The target is glycerol dehydrogenase from Pseudomonas, possibly a single domain of it: MTITKGIASPAKFLVQADALADLALHGKAFGANAYLICDQFIVGRVHEKAMPGFKTEQRAELAVFGGQCSDSEINRHVEAARGADYVVGIGGGKTLDTAKAAAHFLEKPVLILPTLASTDAPCTAISVIYNDDDTFNRYLFLSKNPDVVLADTRILAEQPRGFLLRV

The starting design is a 63-residue minibinder: PKVFEFEGLTQPELQFFNRYFFKAIKKIRERYGDDPDTEEFERLIEEFLERFYDLFKEERRRR

This is the structural model for those sequences.
Amino acid sequence: MTITKGIASPAKFLVQADALADLALHGKAFGANAYLICDQFIVGRVHEKAMPGFKTEQRAELAVFGGQCSDSEINRHVEAARGADYVVGIGGGKTLDTAKAAAHFLEKPVLILPTLASTDAPCTAISVIYNDDDTFNRYLFLSKNPDVVLADTRILAEQPRGFLLRV
Amino acid sequence: PKVFEFEGLTQPELQFFNRYFFKAIKKIRERYGDDPDTEEFERLIEEFLERFYDLFKEERRRR
């Protein structure tokens, strides 16, 4: 298990068309083993575009966000990601907050890929924790900004009204 | 594929970038409604980023 010393890495913000396809390249510096938390609506695209990039020397485990950024959801990912070198969040604000929180408790780097332009603060050092009944619980203040923010302009451009944002 | 990289962001710089970048995305998407022109969207974002990248580097030189 590799633990980053107490020095906060500077945030890196990358903007790239079809950046999802290069996810493994952007995470490589953090280690070989990635744990991905993604929204259900984009699982197929993550599998098609991102997963093939984790070749010979890299591995990725793909998990689906359960729908609420709650302590139970975060703990599920923390337990599943103990063997990973870094965490990746792919989705809307709740998914990104869950990935940031899981990485925080694991003391591991986090890479986030926002899929929605409507998220005001995906890139902050704060995760909003909810109870499972969708009521507010607390703010979780993180020790640093996300290590990498990867904005895929193709995904952001393709947010049609029919995009699966239904509750 | 062109990559725009903003590295070593402080917390205020990240908040600044987040505000303007995602605001620009929202405004450009509002022009297309439900039928986005992905190529035009990407081109407009690249033009915005080129201008923003120049301003970001200039702001850092003043420090």

At the site, a binder strand pairs with the target backbone at Ala11, Phe13 and Val15. The binder's first helix lays Phe21, Phe22 and Ile25 across a hydrophobic surface that includes target Phe13, Val15, Ala117 and Leu156, while its second helix reaches target Arg154 and Ala157. All structures and binding effects described here are computed predictions, not measurements.

Trial 1 combines F6H in the strand with K26L in the first helix, and predicted binding is reduced. Binder Phe6 hydrogen-bonds through its backbone to target Phe13, whereas Lys26 only grazes target Ala117. The variant cannot be placed reliably on the target, so the contacts do not show which substitution is responsible.

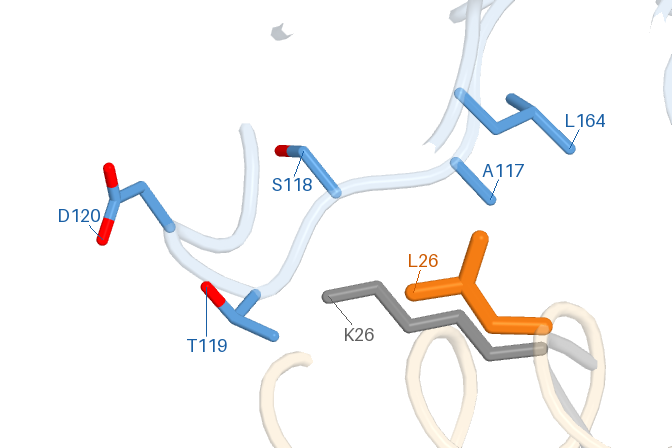
K26L is shown with the old side chain in gray, the new one in orange, and target Ala117, Ser118, Thr119, Asp120 and Leu164 in blue. The close-ups each come from a single predicted structure, whose polar contacts are dashed; the description keeps to bonds found in a majority of the models.

Trial 2 makes Q11G and K26R in the first helix, leaving predicted binding unchanged. Binder Gln11 has only marginal contacts near target Asn145, so glycine gives up little. Arg26 rests against target Ala117 and hydrogen-bonds to its backbone, but the pair brings no net advantage.

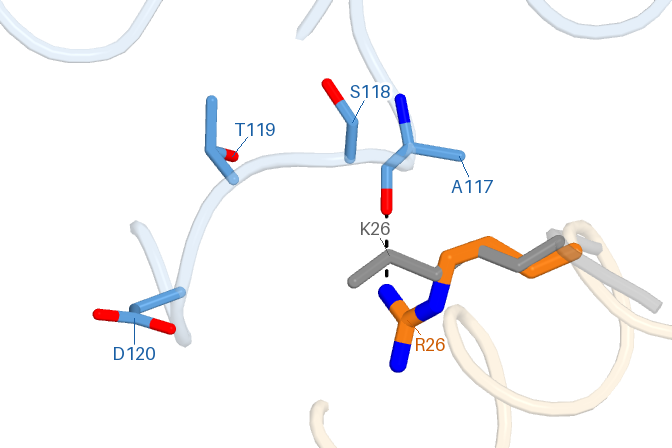
K26R is shown beside target Ala117, Ser118, Thr119 and Asp120.

In trial 3, L9V in the strand and T10N in the following loop are expected to make little difference. Val9 keeps the backbone bond to target Ala11 and adds packing there, while Asn10 loses threonine's faint contact with target Asn145. Some packing appears elsewhere, but binder Leu14 loses its contact with target Phe13.

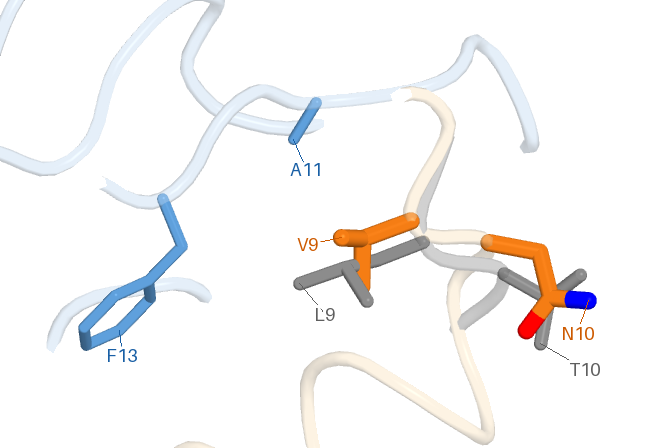
L9V and T10N are shown with target Ala11 and Phe13.

Trial 4 pairs F4Y in the strand with F17L in the first helix, and predicted binding stays about level. Tyr4 retains the bond to target Val15, which is made by backbone atoms. Leu17 meets target Phe13 as phenylalanine does, suggesting that this contact needs no aromatic ring on the binder.

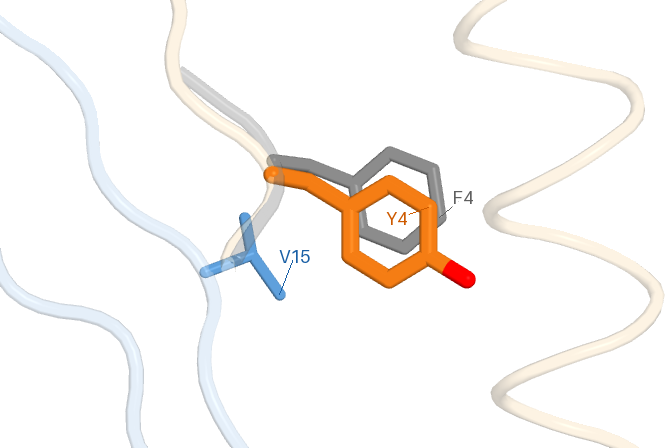
F4Y is shown next to target Val15.

Trial 5, with I25F in the first helix and E42D in the second, gives neither a predicted gain nor a loss. The larger Phe25 keeps target Leu156 but trades Ala117 for Thr153 and Ala157, and binder Phe21 loses its own contact with Leu156. Asp42, shorter than glutamate but equally charged, preserves the salt bridge to target Arg154.

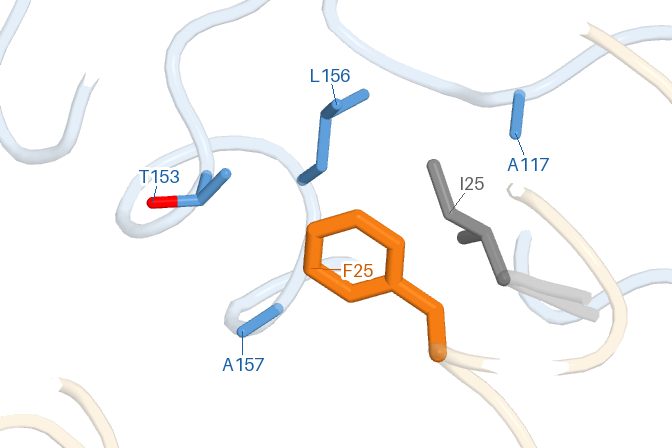
I25F is shown among target Ala117, Thr153, Leu156 and Ala157.

Trial 6 places F17L and R29L in the first helix, and predicted binding is unchanged. Leu17 again lies against target Phe13. Leu29 cannot reproduce arginine's hydrogen bond to the backbone of target Gln159, but it packs against Gln159 and Pro160, which may compensate.

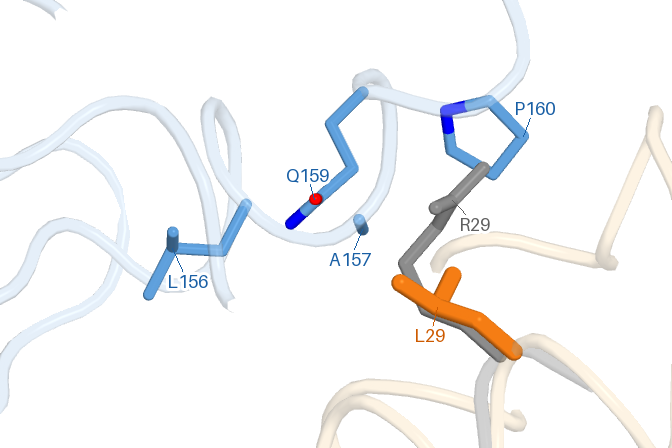
R29L is shown with target Leu156, Ala157, Gln159 and Pro160.

Trial 7 introduces F17I and F21M in the same helix and is predicted to bind about as well as the starting design, which remains the running best. Both new side chains touch target Phe13, but Met21 lacks the ring's contacts with target Val15, Ala151 and Leu156. Added packing by binder Phe6, Leu9 and Asn18 may offset this.

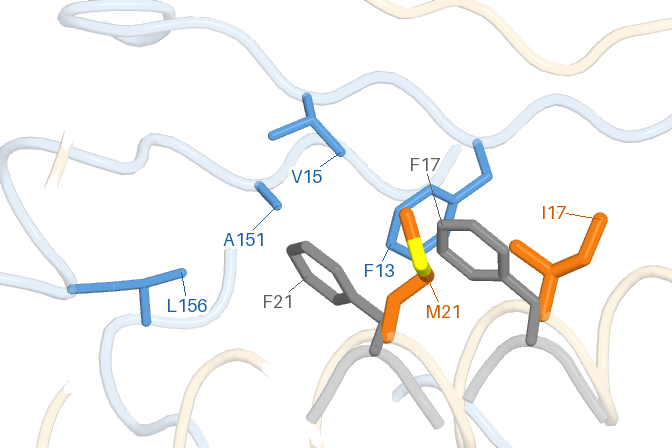
F21M and F17I are shown with target Phe13, Val15, Ala151 and Leu156.

Trial 8 combines I25V in the first helix with I45M in the second, and predicted binding is improved. The smaller Val25 still contacts target Ala117 and Leu156, and Met45, like isoleucine, only brushes target Thr153. Binder Phe6 gains packing against target Phe13, but that also occurs in neutral trials, so the contacts do not explain the result. Both substitutions enter the running best.

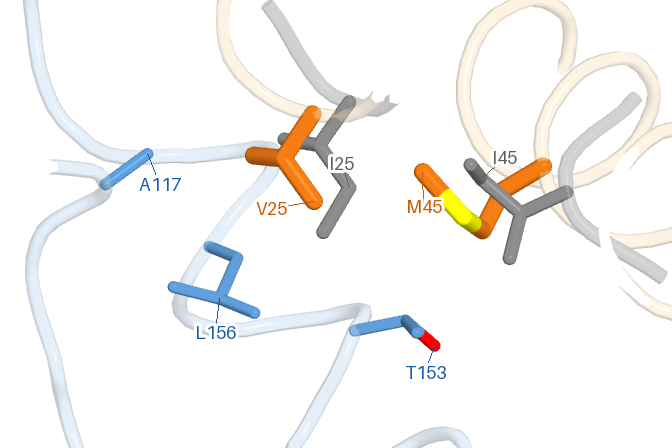
I25V and I45M are shown with target Ala117, Thr153 and Leu156.

In trial 9, P1V at the amino terminus and E13L in the first helix are expected to hurt binding. Val1 touches target Ala17 just as proline does, and binder position 13 has no stable target contact in either form. The cause is not evident at the interface, and the pair is dropped.

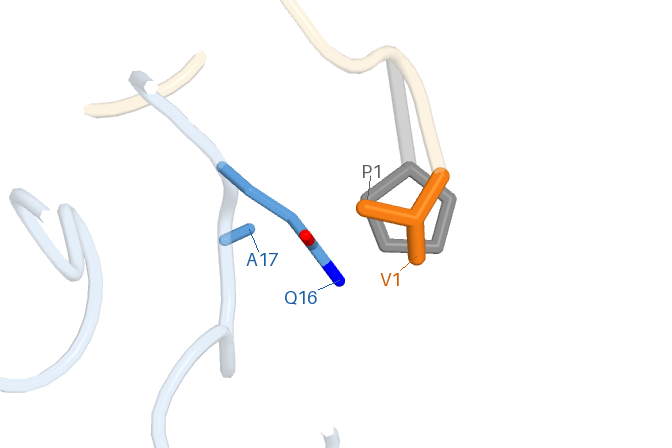
P1V is shown beside target Gln16 and Ala17.

Trial 10 makes T10S in the loop and E42W in the second helix, for a predicted loss. Binder position 10 has no lasting contact before or after. Trp42 replaces the salt bridge to target Arg154 with packing against Gln16, Ala17 and Thr153, and binder Val25 loses target Leu156. The bulky indole may disturb the seating of the helices.

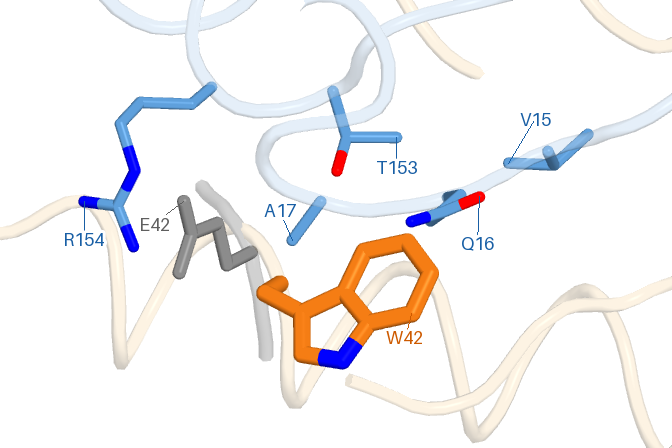
E42W is shown with target Val15, Gln16, Ala17, Thr153 and Arg154.

Trial 11 tests F22Y in the first helix and D34E in the loop after it, with no appreciable change in predicted binding. Phe22 contacts target Phe13, Pro114, Ala117 and Leu156, whereas the more polar Tyr22 keeps only Ala117. Either acid at position 34 lies just within reach of target Arg161. Binder Glu42 gains target Ala17, but why the lost packing costs so little is unclear.

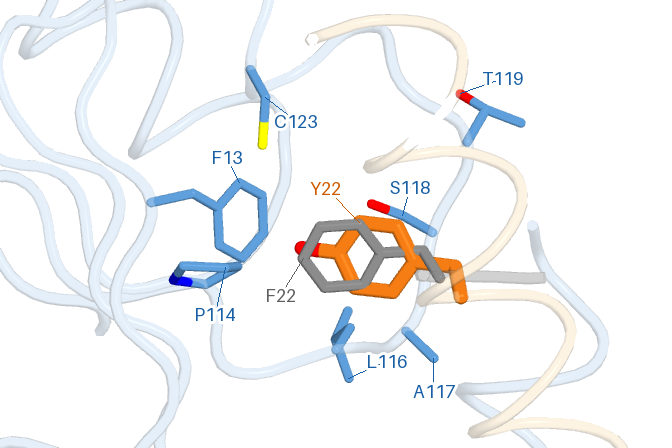
F22Y is shown among target residues including Phe13, Pro114, Leu116 and Ala117.

Trial 12, with R29K in the first helix and E42V in the second, is predicted to strengthen binding. Lys29 keeps arginine's hydrogen bonds to the backbone of target Ala157 and Gln159, while its packing shifts from Gln159 to Arg161 and Leu164. Val42 settles against target Thr153, and binder Glu39 takes over the salt bridge to target Arg154. The design thus appears to add nonpolar contact without sacrificing a charge pair. Neither substitution is isolated, and both are carried forward.

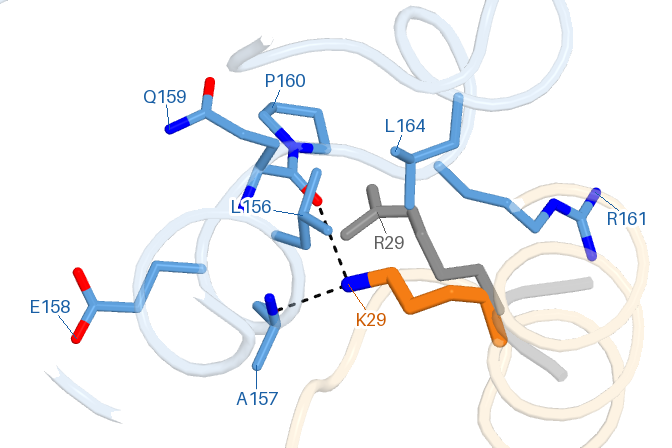
R29K is shown with target Leu156 through Arg161 and Leu164.

Trial 13 pairs G8L in the strand with V25Q in the first helix, giving a large predicted loss. Gly8 sits close to target Pro10 and Ala11, and Val25 lies against target Ala117 and Leu156. No dependable bound arrangement emerges for the variant. Leucine may crowd the strand pairing, or glutamine may bring an unsatisfied amide onto a hydrophobic surface.

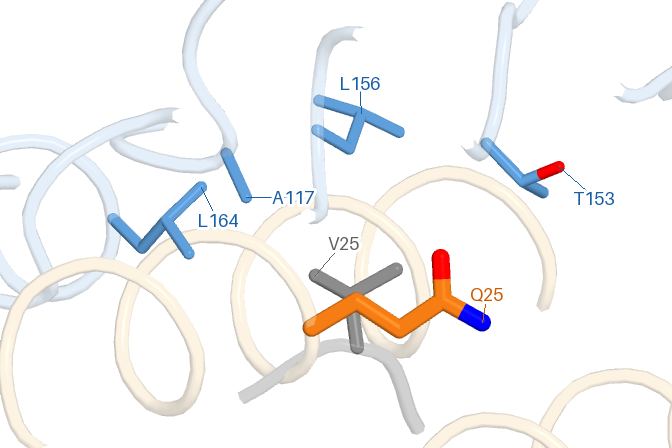
V25Q, overlaid on the earlier design's pose, is shown with target Ala117, Thr153, Leu156 and Leu164.

Trial 14 combines F4Y with F17T and is predicted to bind far better, becoming the running best. Tyr4 keeps the backbone bond to target Val15, and Thr17 packs against target Phe13, which Phe17 only skims in this background. Binder Gln11 gains a hydrogen bond to the backbone of target Cys123, and binder Phe21 and Lys26 gain target Thr153 and Ala117 respectively, although binder Glu5 loses its packing against target Lys12. A smaller residue 17 may let the helix seat more closely. Trial 4 also contains F4Y, but its background differs, so the credit stays with the pair.

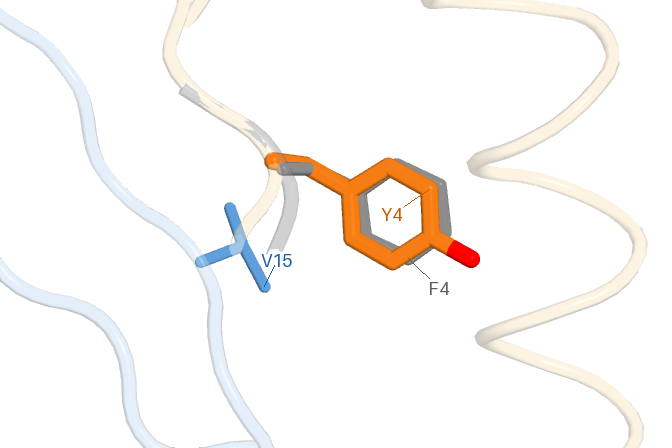
F4Y is shown with target Val15.

Trial 15 makes K26R in the first helix and T38V in the second, and predicted binding is unchanged. Arg26 has a looser contact with target Ala117 than lysine does. Val38 contacts target Ala157 and Glu158 like the similarly shaped threonine, suggesting that the hydroxyl is dispensable. Neither is kept.

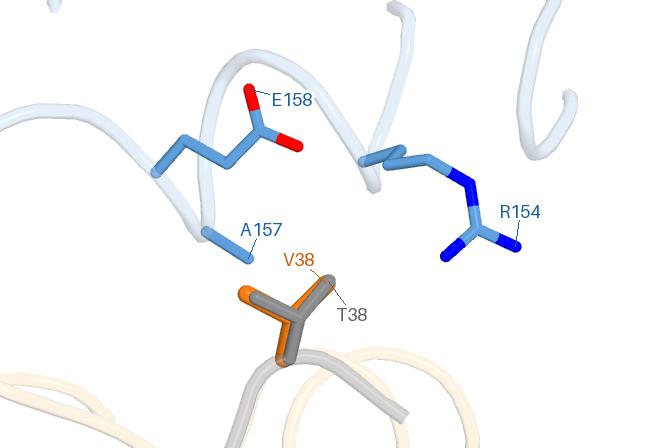
T38V is shown with target Arg154, Ala157 and Glu158.

In trial 16, Q15I and N18V in the first helix are predicted to weaken binding greatly. Binder Gln15 and Asn18 both lie against target Cys123, and Asn18 also meets target Phe13. The variant has no reliable placement. Two beta-branched side chains may fit this surface poorly or destabilize the helix.

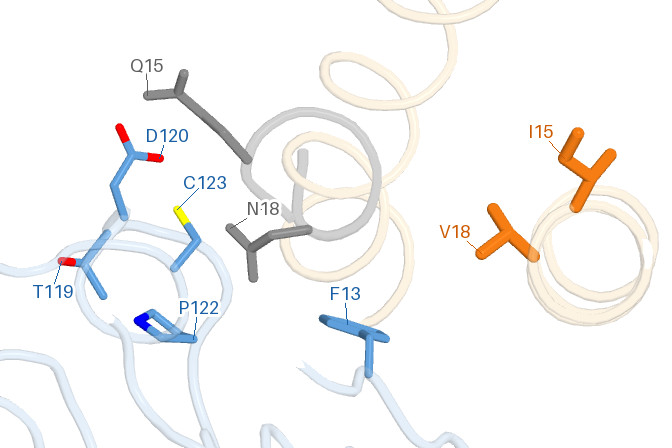
N18V and Q15I, overlaid on the earlier design's pose, are shown with target Phe13, Thr119, Asp120, Pro122 and Cys123.

Trial 17 pairs N18V with K26R, and predicted binding is sharply reduced. In the running best, Asn18 contacts target Phe13 and Cys123, and Lys26 contacts target Ala117; the variant's position is too uncertain to assign contacts. Because K26R is tolerated in trials 2 and 15, while both N18V variants fare badly, valine is the likely cause. The site may need asparagine's shape or polarity, since its amide bonds to the backbone of target Asp120 in the starting design.

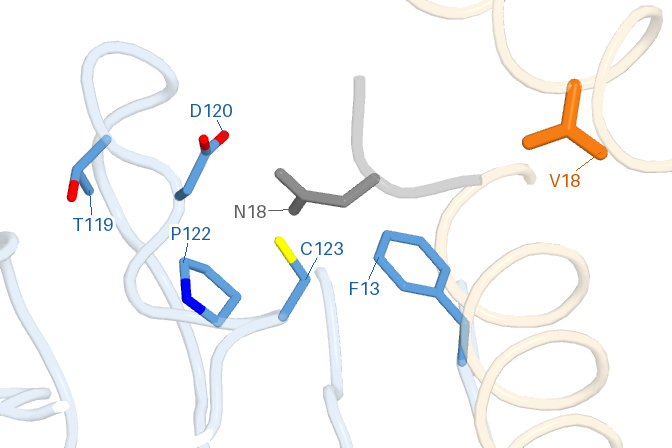
N18V, overlaid on the earlier design's pose, is shown with target Phe13, Thr119, Asp120, Pro122 and Cys123.

The overall best is the design from trial 14, which carries F4Y, F17T, I25V, R29K, E42V and I45M, has a confidently modelled interface, and is predicted to bind far better than the start: PKVYEFEGLTQPELQFTNRYFFKAVKKIKERYGDDPDTEEFVRLMEEFLERFYDLFKEERRRR

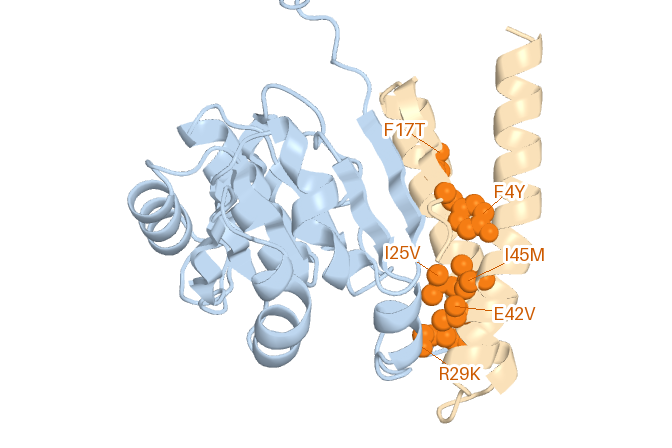
The whole final complex is shown with the target in pale blue, the binder in pale orange, and side chains that differ from the start as orange spheres.

The predictions favor a binder whose strand, through positions 4, 6, 8 and 9, pairs with the backbone of target Val15, Phe13 and Ala11. Beside it, binder Phe21 and Phe22 cover the hydrophobic surface around target Phe13 and Leu156, although methionine at 21 and tyrosine at 22 are tolerated. The preferred first helix has asparagine at 18, a small threonine at 17 (tested with Tyr4), a nonpolar residue such as valine at 25 (tested with Met45), and lysine at 29 donating hydrogen bonds to the target backbone around Ala157 and Gln159. On the second helix, the favored arrangement is a compact Val42 against target Thr153, with binder Glu39 supplying the acid for target Arg154.

The predictions argue most clearly against valine at binder position 18. They also disfavor G8L with V25Q, F6H with K26L, T10S with E42W, and P1V with E13L. These losses belong to pairs, but they suggest avoiding bulk at binder positions 8 and 42 and polar replacements at 6 and 25.